The target, a thiol-disulfide isomerase/thioredoxin from Oceanobacillus: MKINDRMPDLDESGTWINSSGVRTEDLIGQIPTLIYFWSISCELCEKSLPLINQLRDELQGKLQVISVHTSLSESDNNLPAIREAALEKNITEPLFVDLDETLSTTFNFRYVPAYYVFDENGMLRHSQSGSGNIHLLRRRLERVLKENS

The starting design, a 69-residue minibinder: NVREFFSKFSKEELKEAYDYLYDLKQRVEDNGADYGRYYMPPETEIKLDIINEMMDIIEDLLDEIKRNQ

Modelled complex:
């Protein structure tokens, strides 16, 4: 994805955890959105998730957060294991399970964890893949929040 | 320093530098993926951190220009 690309359609009728489904149009017009990708087999994701959770909690009401599970292998497409991992890792936000990798292919990241920050109009302002650098992500989130306030 | 270097750029030069750095970021990511698509080499991480910091500085400068116009 490129800066100023529109947020891709989320599949409201797909496989969701912590939600009955999210429509992309319901994320647009109010506040910025963070969409991030992780996998149950990703060690760097494991280290990053507590920090993402902290950002989610600190910015409640100012930032919408969508979690996306992506598979690094076919064995990662284990929905019971994904549900258990989400609970263990304290993922409480809407979590889309990208079983057919359609959403992951549309985003086209090279590494997990992958982060995408959209402004209130659903336009991409920042993308970050595989670095695990949460300080950069926080700075870019804060920039987008200031632009919208 | 990097901020001082970019502070001398026009608005158009800053946008061009940003686009160049964005393309460079993509190439650095692609080179790192040759070692394993989901595990970033430490050298790649350092390069990306530097590129992303430069892009952040350019955005700050573009915001300053917008506020002063």
């Amino acid at each position: 994805m490129k800066i100023n690309d529109r947020m891709p359609d989320l599949d409201e009728s797909g496989t969701w955890i912590n939600s009955s489904g999210v429509r992309t149009e319901d994320l647009i017009g109010q506040i910025p959105t963070l969409i991030y990708f992780w996998s149950i087999s990703c060690e760097l994701c494991e280290k990053s998730l507590p920090l993402i959770n902290q950002l989610r909690d600190e910015l409640q009401g100012k930032l919408q957060v969508i979690s996306v599970h992506t598979s690094l292998s076919e064995s990662d497409n284990n929905l019971p294991a994904i549900r258990e991992a989400a609970l263990e890792k304290n993922i409480t936000e809407p979590l889309f399970v990208d079983l057919d990798e359609t959403l992951s292919t549309t985003f086209n990241f090279r590494y997990v964890p992958a982060y995408y920050v959209f402004d209130e109009n659903g336009m991409l302002r920042h993308s970050q893949s595989g670095s695990g650098n949460i300080h950069l992500l926080r700075r870019r989130l804060e920039r987008v929040l200031k632009e919208n306030s | 320093n990097v901020r001082e270097f970019f502070s001398k750029f026009s608005k158009e030069e800053l946008k061009e530098a940003y686009d160049y750095l964005y393309d460079l970021k993509q190439r650095v990511e692609d080179n790192g993926a040759d070692y394993g698509r989901y595990y970033m080499p430490p050298e790649t991480e350092i390069k990306l951190d530097i590129i992303n910091e430069m892009m952040d500085i350019i955005e700050d400068l573009l915001d300053e220009i917008k506020r002063n116009q």

The site spans the target's N-terminus, loops around Ser41, Leu72 and Tyr111, a strand from Arg125 to Ser129, and a helix bearing Arg139, Arg140 and Arg143. The binder meets it with its second and third helices and the loop between them. Every verdict on binding comes from a predicted score for the interface, and the structures too are computed, not measured.

## Design 1: Asp34Lys

Asp34, in the binder's loop, has no steady contact with the target. Changing it to lysine is predicted to be neutral. Lys34 finds no partner either, which probably explains why the charge reversal matters so little. The starting design remains the current lead.

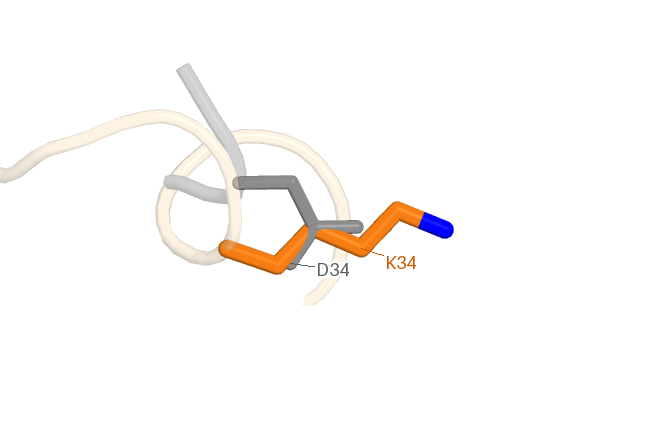
Asp34Lys, with the old side chain gray and the new one orange; target residues, blue in close-ups, are too distant to appear here. Only one of the repeated predictions is pictured each time, with dashes for its possible hydrogen bonds; the text goes by what most predictions agree on, which may be fewer bonds.

## Design 2: Glu29Arg

Glu29, on the binder's second helix, rests against the target's Tyr111 and makes a backbone hydrogen bond to it. With arginine here, the design comes out behind in the prediction. Arg29 keeps those contacts but also lies against the target's Arg110, so charge repulsion is the likely cost.

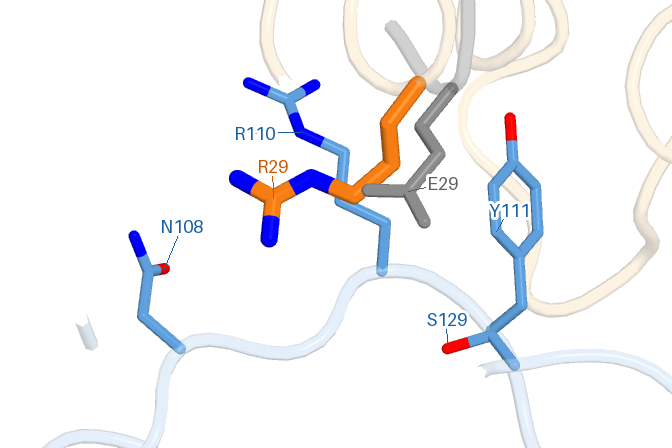
Glu29Arg beside the target's Asn108, Arg110, Tyr111 and Ser129.

## Design 3: Glu29Arg and Glu45Lys

The same change beside the target's Tyr111 now comes with Glu45Lys on the third helix, where the glutamate only grazes the target's Ser131. The pair scores far below the current lead, and the binder cannot be placed with confidence. Since Arg29 alone costs less, Lys45 seems to add harm, perhaps by bringing more positive charge toward an arginine-rich surface.

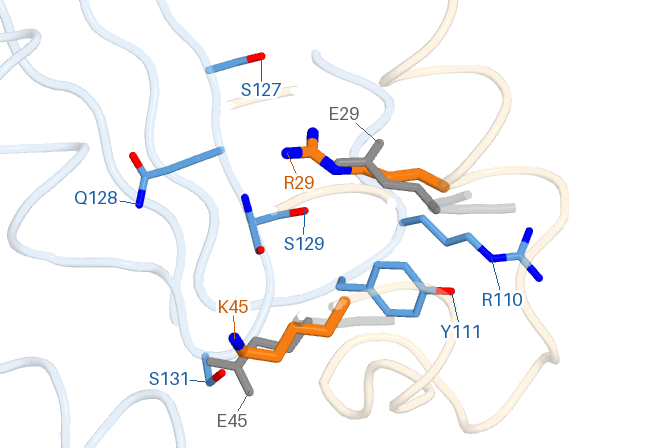
Glu29Arg and Glu45Lys, with target residues including Arg110, Tyr111 and Ser131.

## Design 4: Asp63Ser

On the third helix, Asp63 forms a salt bridge with the target's Arg143 but also sits near its Glu147. Serine leaves predicted binding about the same. Ser63 hardly reaches either residue; the binder's Asp60 loses its bridge to Arg143, while its Glu53 gains one to the target's Arg139. The gains and losses plausibly cancel.

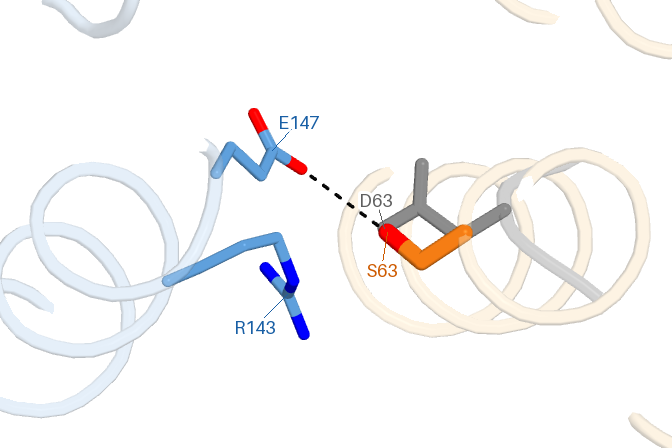
Asp63Ser with the target's Arg143 and Glu147.

## Design 5: Asp30Glu and Glu45Leu

Asp30, on the second helix, pairs with the target's Arg110, while Glu45 brushes the target's Ser131. Lengthening the first and making the second hydrophobic is predicted to impair binding. No reliable pose emerges, so contacts cannot explain the result, and neither change can be blamed alone.

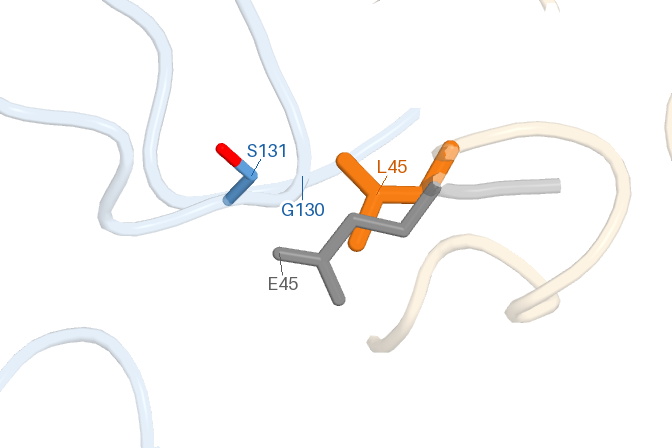
Glu45Leu near the target's Gly130 and Ser131.

## Design 6: Tyr22Asp and Met40Ile

Tyr22, on the second helix, hydrogen-bonds to the backbone of the target's Met1 and lies against its Lys2 and Ile3. Met40, in the binder's loop, sits on the target's Tyr111 and Gly130. With both changed, the design comes out far ahead in the prediction and becomes the current lead.

Asp22 touches Ile3 and hydrogen-bonds to its backbone, while Ile40 keeps the methionine's partners. Elsewhere, the binder's Tyr18 reaches Ile3, its Asp23 pairs with Lys2, and its Lys25 adds a hydrogen bond to the target's Ser127. A small acid may suit the positive N-terminal region, and the less flexible isoleucine may steady the loop, but their contributions cannot be separated.

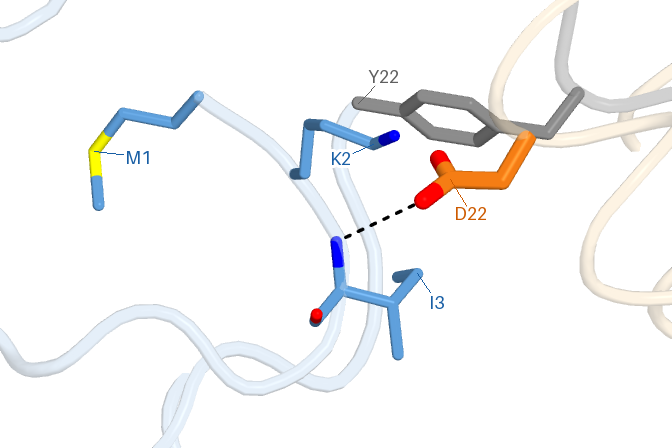
Tyr22Asp with the target's Met1, Lys2 and Ile3.

## Design 7: Ile40Asp

Aspartate replaces the new Ile40, which nestles against the target's Tyr111 and Gly130. This change is predicted to be strongly deleterious. Asp40 keeps only Tyr111, and backbone hydrogen bonds from the binder's Glu29 and Tyr38 to the target's Tyr111 and Arg110, respectively, disappear. A spot that accepts methionine and isoleucine probably offers a charged group little compensation for shedding water.

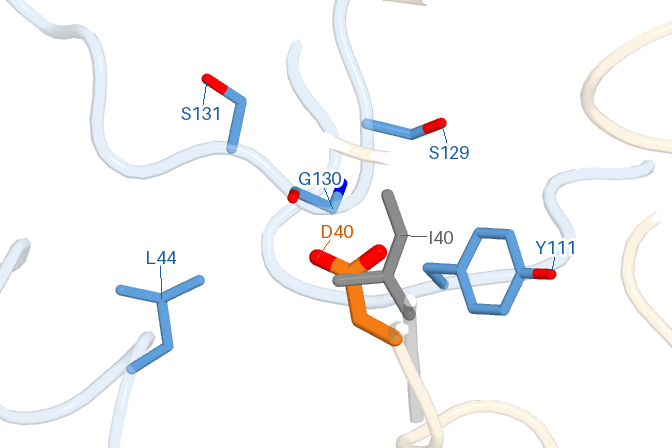
Ile40Asp among the target's Leu44, Tyr111, Ser129, Gly130 and Ser131.

## Design 8: Asp56Glu

Asp56, on the third helix, forms salt bridges with the target's Arg139, Arg140 and Arg143. Glutamate scores level with the current lead and is not kept. Glu56 bridges only to Arg139, suggesting that a negative charge near this cluster matters more than the exact pairings.

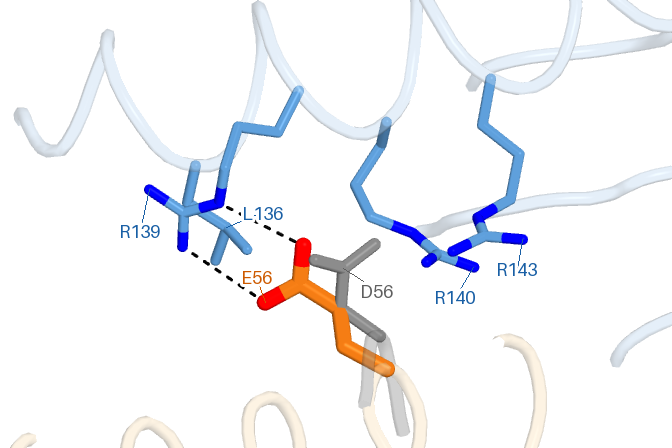
Asp56Glu with the target's Leu136, Arg139, Arg140 and Arg143.

## Design 9: Asp56Asn

The same aspartate, facing the same arginines, now becomes asparagine, which is similar in shape but uncharged. The result is inferior by the score. Asn56 still hydrogen-bonds to the target's Arg140 and Arg143 but cannot form salt bridges. Together with the tolerated glutamate, this points to charge as the useful property.

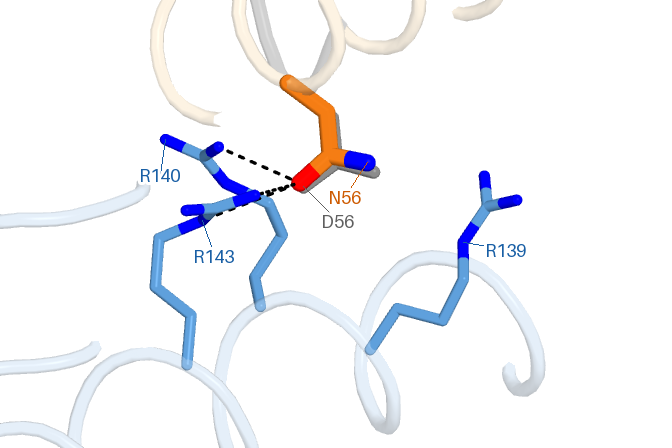
Asp56Asn facing the target's Arg139, Arg140 and Arg143.

## Design 10: Glu29Met and Glu59Gly

In the current lead, Glu29 contacts the target's Tyr111 and hydrogen-bonds to its Ser129. Glu59, on the third helix, bridges to the target's Arg125 and Arg140. Together the changes are predicted to impair binding. Met29 holds Tyr111 but loses Ser129, and Gly59 only skims the target's Arg143. Lost salt bridges and glycine's tendency to loosen helices are plausible causes, though neither change is tested alone.

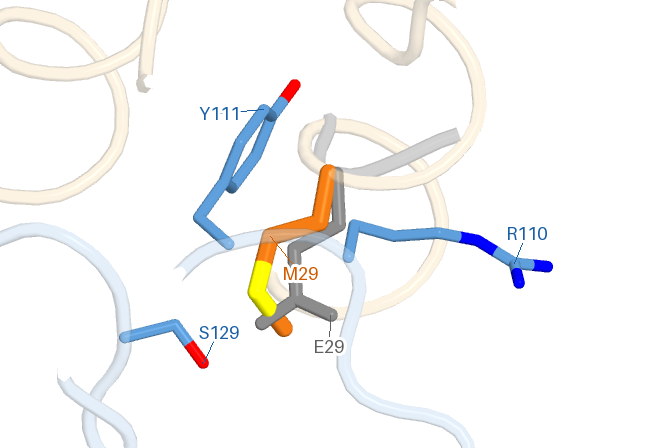
Glu29Met beside the target's Arg110, Tyr111 and Ser129.

## Design 11: Lys25Glu

Lys25 reaches from the second helix to hydrogen-bond with the backbone and side chain of the target's Ser127. Reversing its charge puts the design far behind in the prediction, and its placement on the target becomes uncertain. Glutamate cannot donate hydrogen bonds as lysine does, so an anchor to the strand is probably lost.

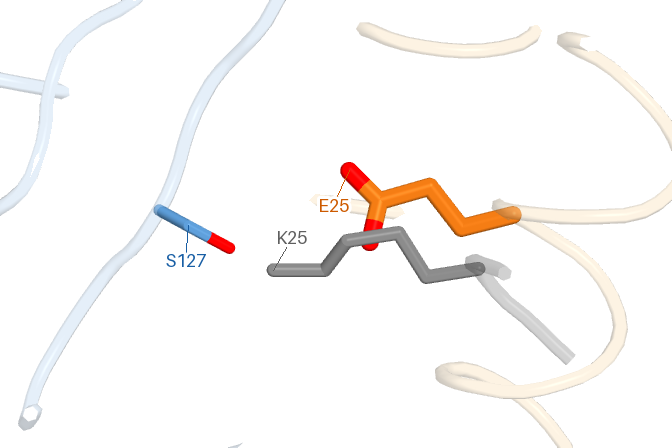
Lys25Glu with the target's Ser127.

## Design 12: Tyr38Trp

In the binder's loop, Tyr38 leans on the target's Leu72 and bonds backbone to backbone with its Arg110. The larger tryptophan is predicted to be neutral. Trp38 loses that hydrogen bond but still covers Leu72, and the binder's Glu29 and Asp30 gain hydrogen bonds to Arg110. Either aromatic ring seems adequate, and tyrosine stays.

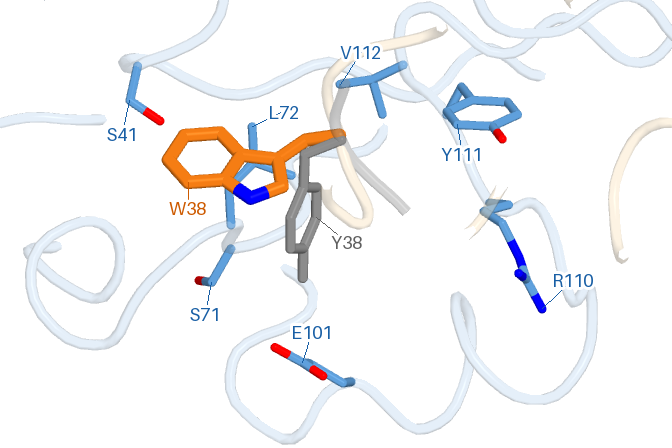
Tyr38Trp with target residues including Leu72, Arg110, Tyr111 and Val112.

## Design 13: Glu29Ala

This change trims Glu29 to a methyl group where it touches the target's Tyr111 and hydrogen-bonds to its Ser129. The design scores above the current lead and takes its place.

Ala29 keeps the backbone bond to Tyr111 and fits against the target's Arg110. The binder's Ile40 shifts from the target's Gly130 to Ser129, and the binder's Glu45 gains hydrogen bonds to the target backbone at Ser131 and Gly132. A small, helix-favoring residue may let the surfaces settle together in a way that longer side chains do not.

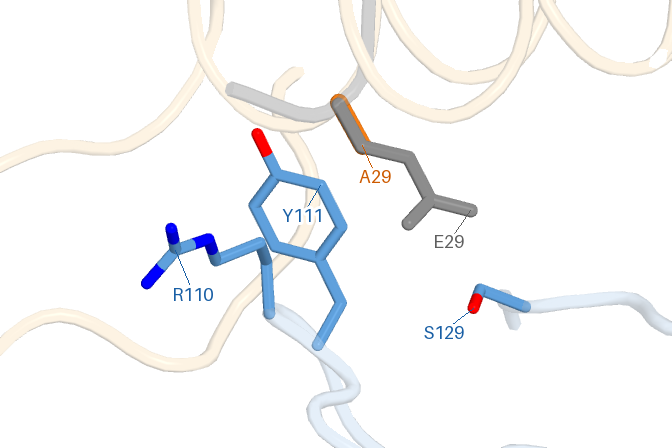
Glu29Ala beside the target's Arg110, Tyr111 and Ser129.

## Design 14: Asn1Ser

Asn1, the binder's first residue, makes no lasting contact with the target. With serine, the prediction is essentially unchanged. Ser1 also stays off the interface, the likely reason it has so little effect.

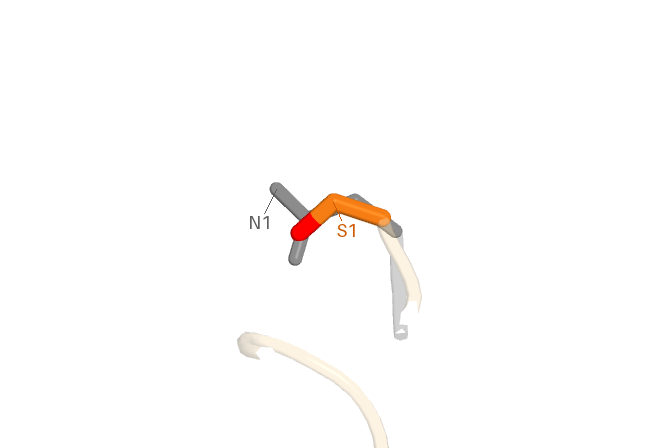
Asn1Ser, with no target residue near enough to draw.

## Design 15: Asp49Asn

Asp49, on the third helix, lies against the target's Asn133. Swapping the acid for its amide neither improves nor impairs predicted binding. Asn49 makes only glancing contact with Asn133. Unlike the binder's Asp56, this aspartate has no salt bridge to lose, which may make its charge dispensable.

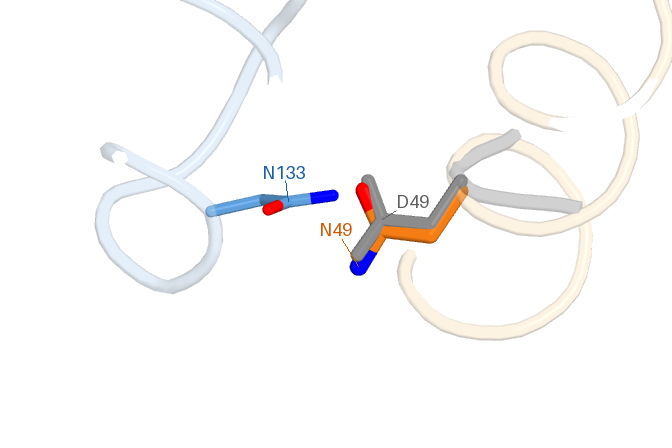
Asp49Asn with the target's Asn133.

## Design 16: Asp23Asn and Gln26Arg

On the second helix, Asp23 pairs with the target's Lys2, and Gln26 lightly touches the target's Met1, Asn108 and Arg110. The double change roughly ties with the current lead by the score and is not kept. Asn23 hydrogen-bonds to Lys2, while the binder's Asp22 takes over the salt bridge. Arg26 bonds to the backbone of Asn108 but approaches the positive Arg110, effects that may offset each other.

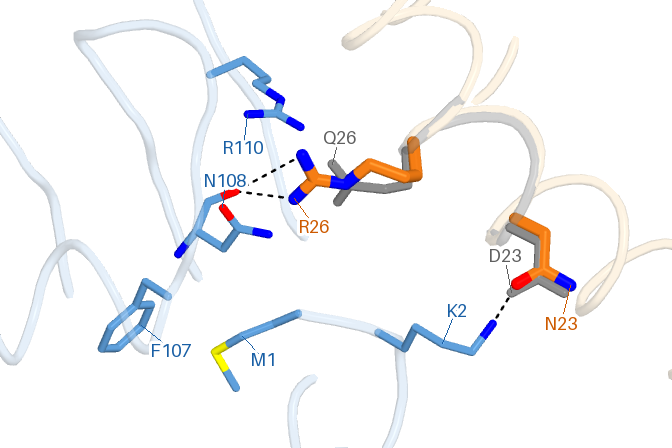
Gln26Arg and Asp23Asn with the target's Met1, Lys2, Phe107, Asn108 and Arg110.

## Design 17: Asp23Thr

Here Asp23 alone changes, putting threonine in place of the salt-bridge partner of the target's Lys2. The predicted effect is neutral. Thr23 hydrogen-bonds to Lys2 and the binder's Asp22 again supplies the bridge, so the neighboring acid appears able to compensate.

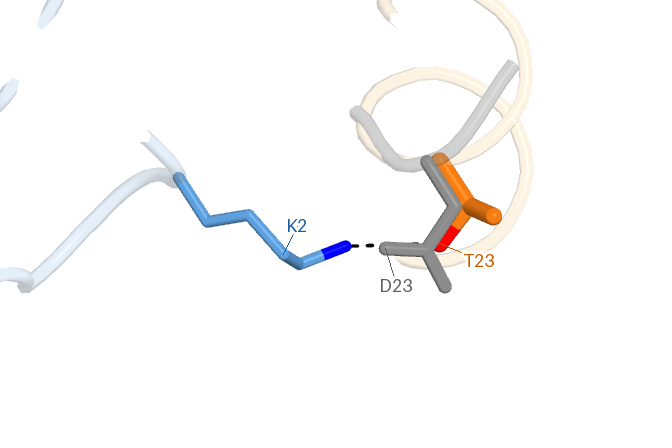
Asp23Thr with the target's Lys2.

## What the predictions favor

The best design overall is design 13, which carries Tyr22Asp, Glu29Ala and Met40Ile and is far superior to the start by the score.

Its sequence: NVREFFSKFSKEELKEAYDYLDDLKQRVADNGADYGRYYIPPETEIKLDIINEMMDIIEDLLDEIKRNQ

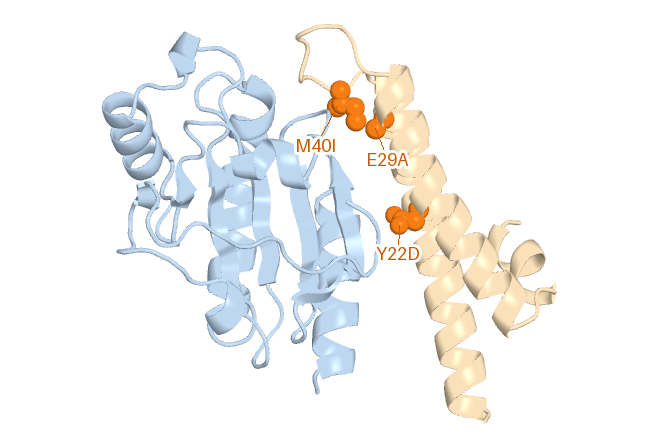
The final complex, with the target pale blue, the binder pale orange and the side chains that differ from the start as orange spheres.

The predictions favor a binder with Lys25 donating hydrogen bonds to the target's Ser127, a hydrophobic residue at position 40 against the target's Tyr111, and an acid at position 56 facing the target's arginine cluster. They also favor a small residue, alanine, at binder position 29. Asp22 and Ile40 are favored as a pair. Acids at binder positions 30, 45 and 59 seem worth keeping, although that evidence comes only from combined changes.

Binder positions 1, 23, 26, 34, 49 and 63 tolerate the substitutions tried, and position 38 accepts tyrosine or tryptophan. The changes to avoid, by these predictions, are an acid at 25 or 40, loss of the charge at 56, and arginine at 29, especially together with lysine at 45.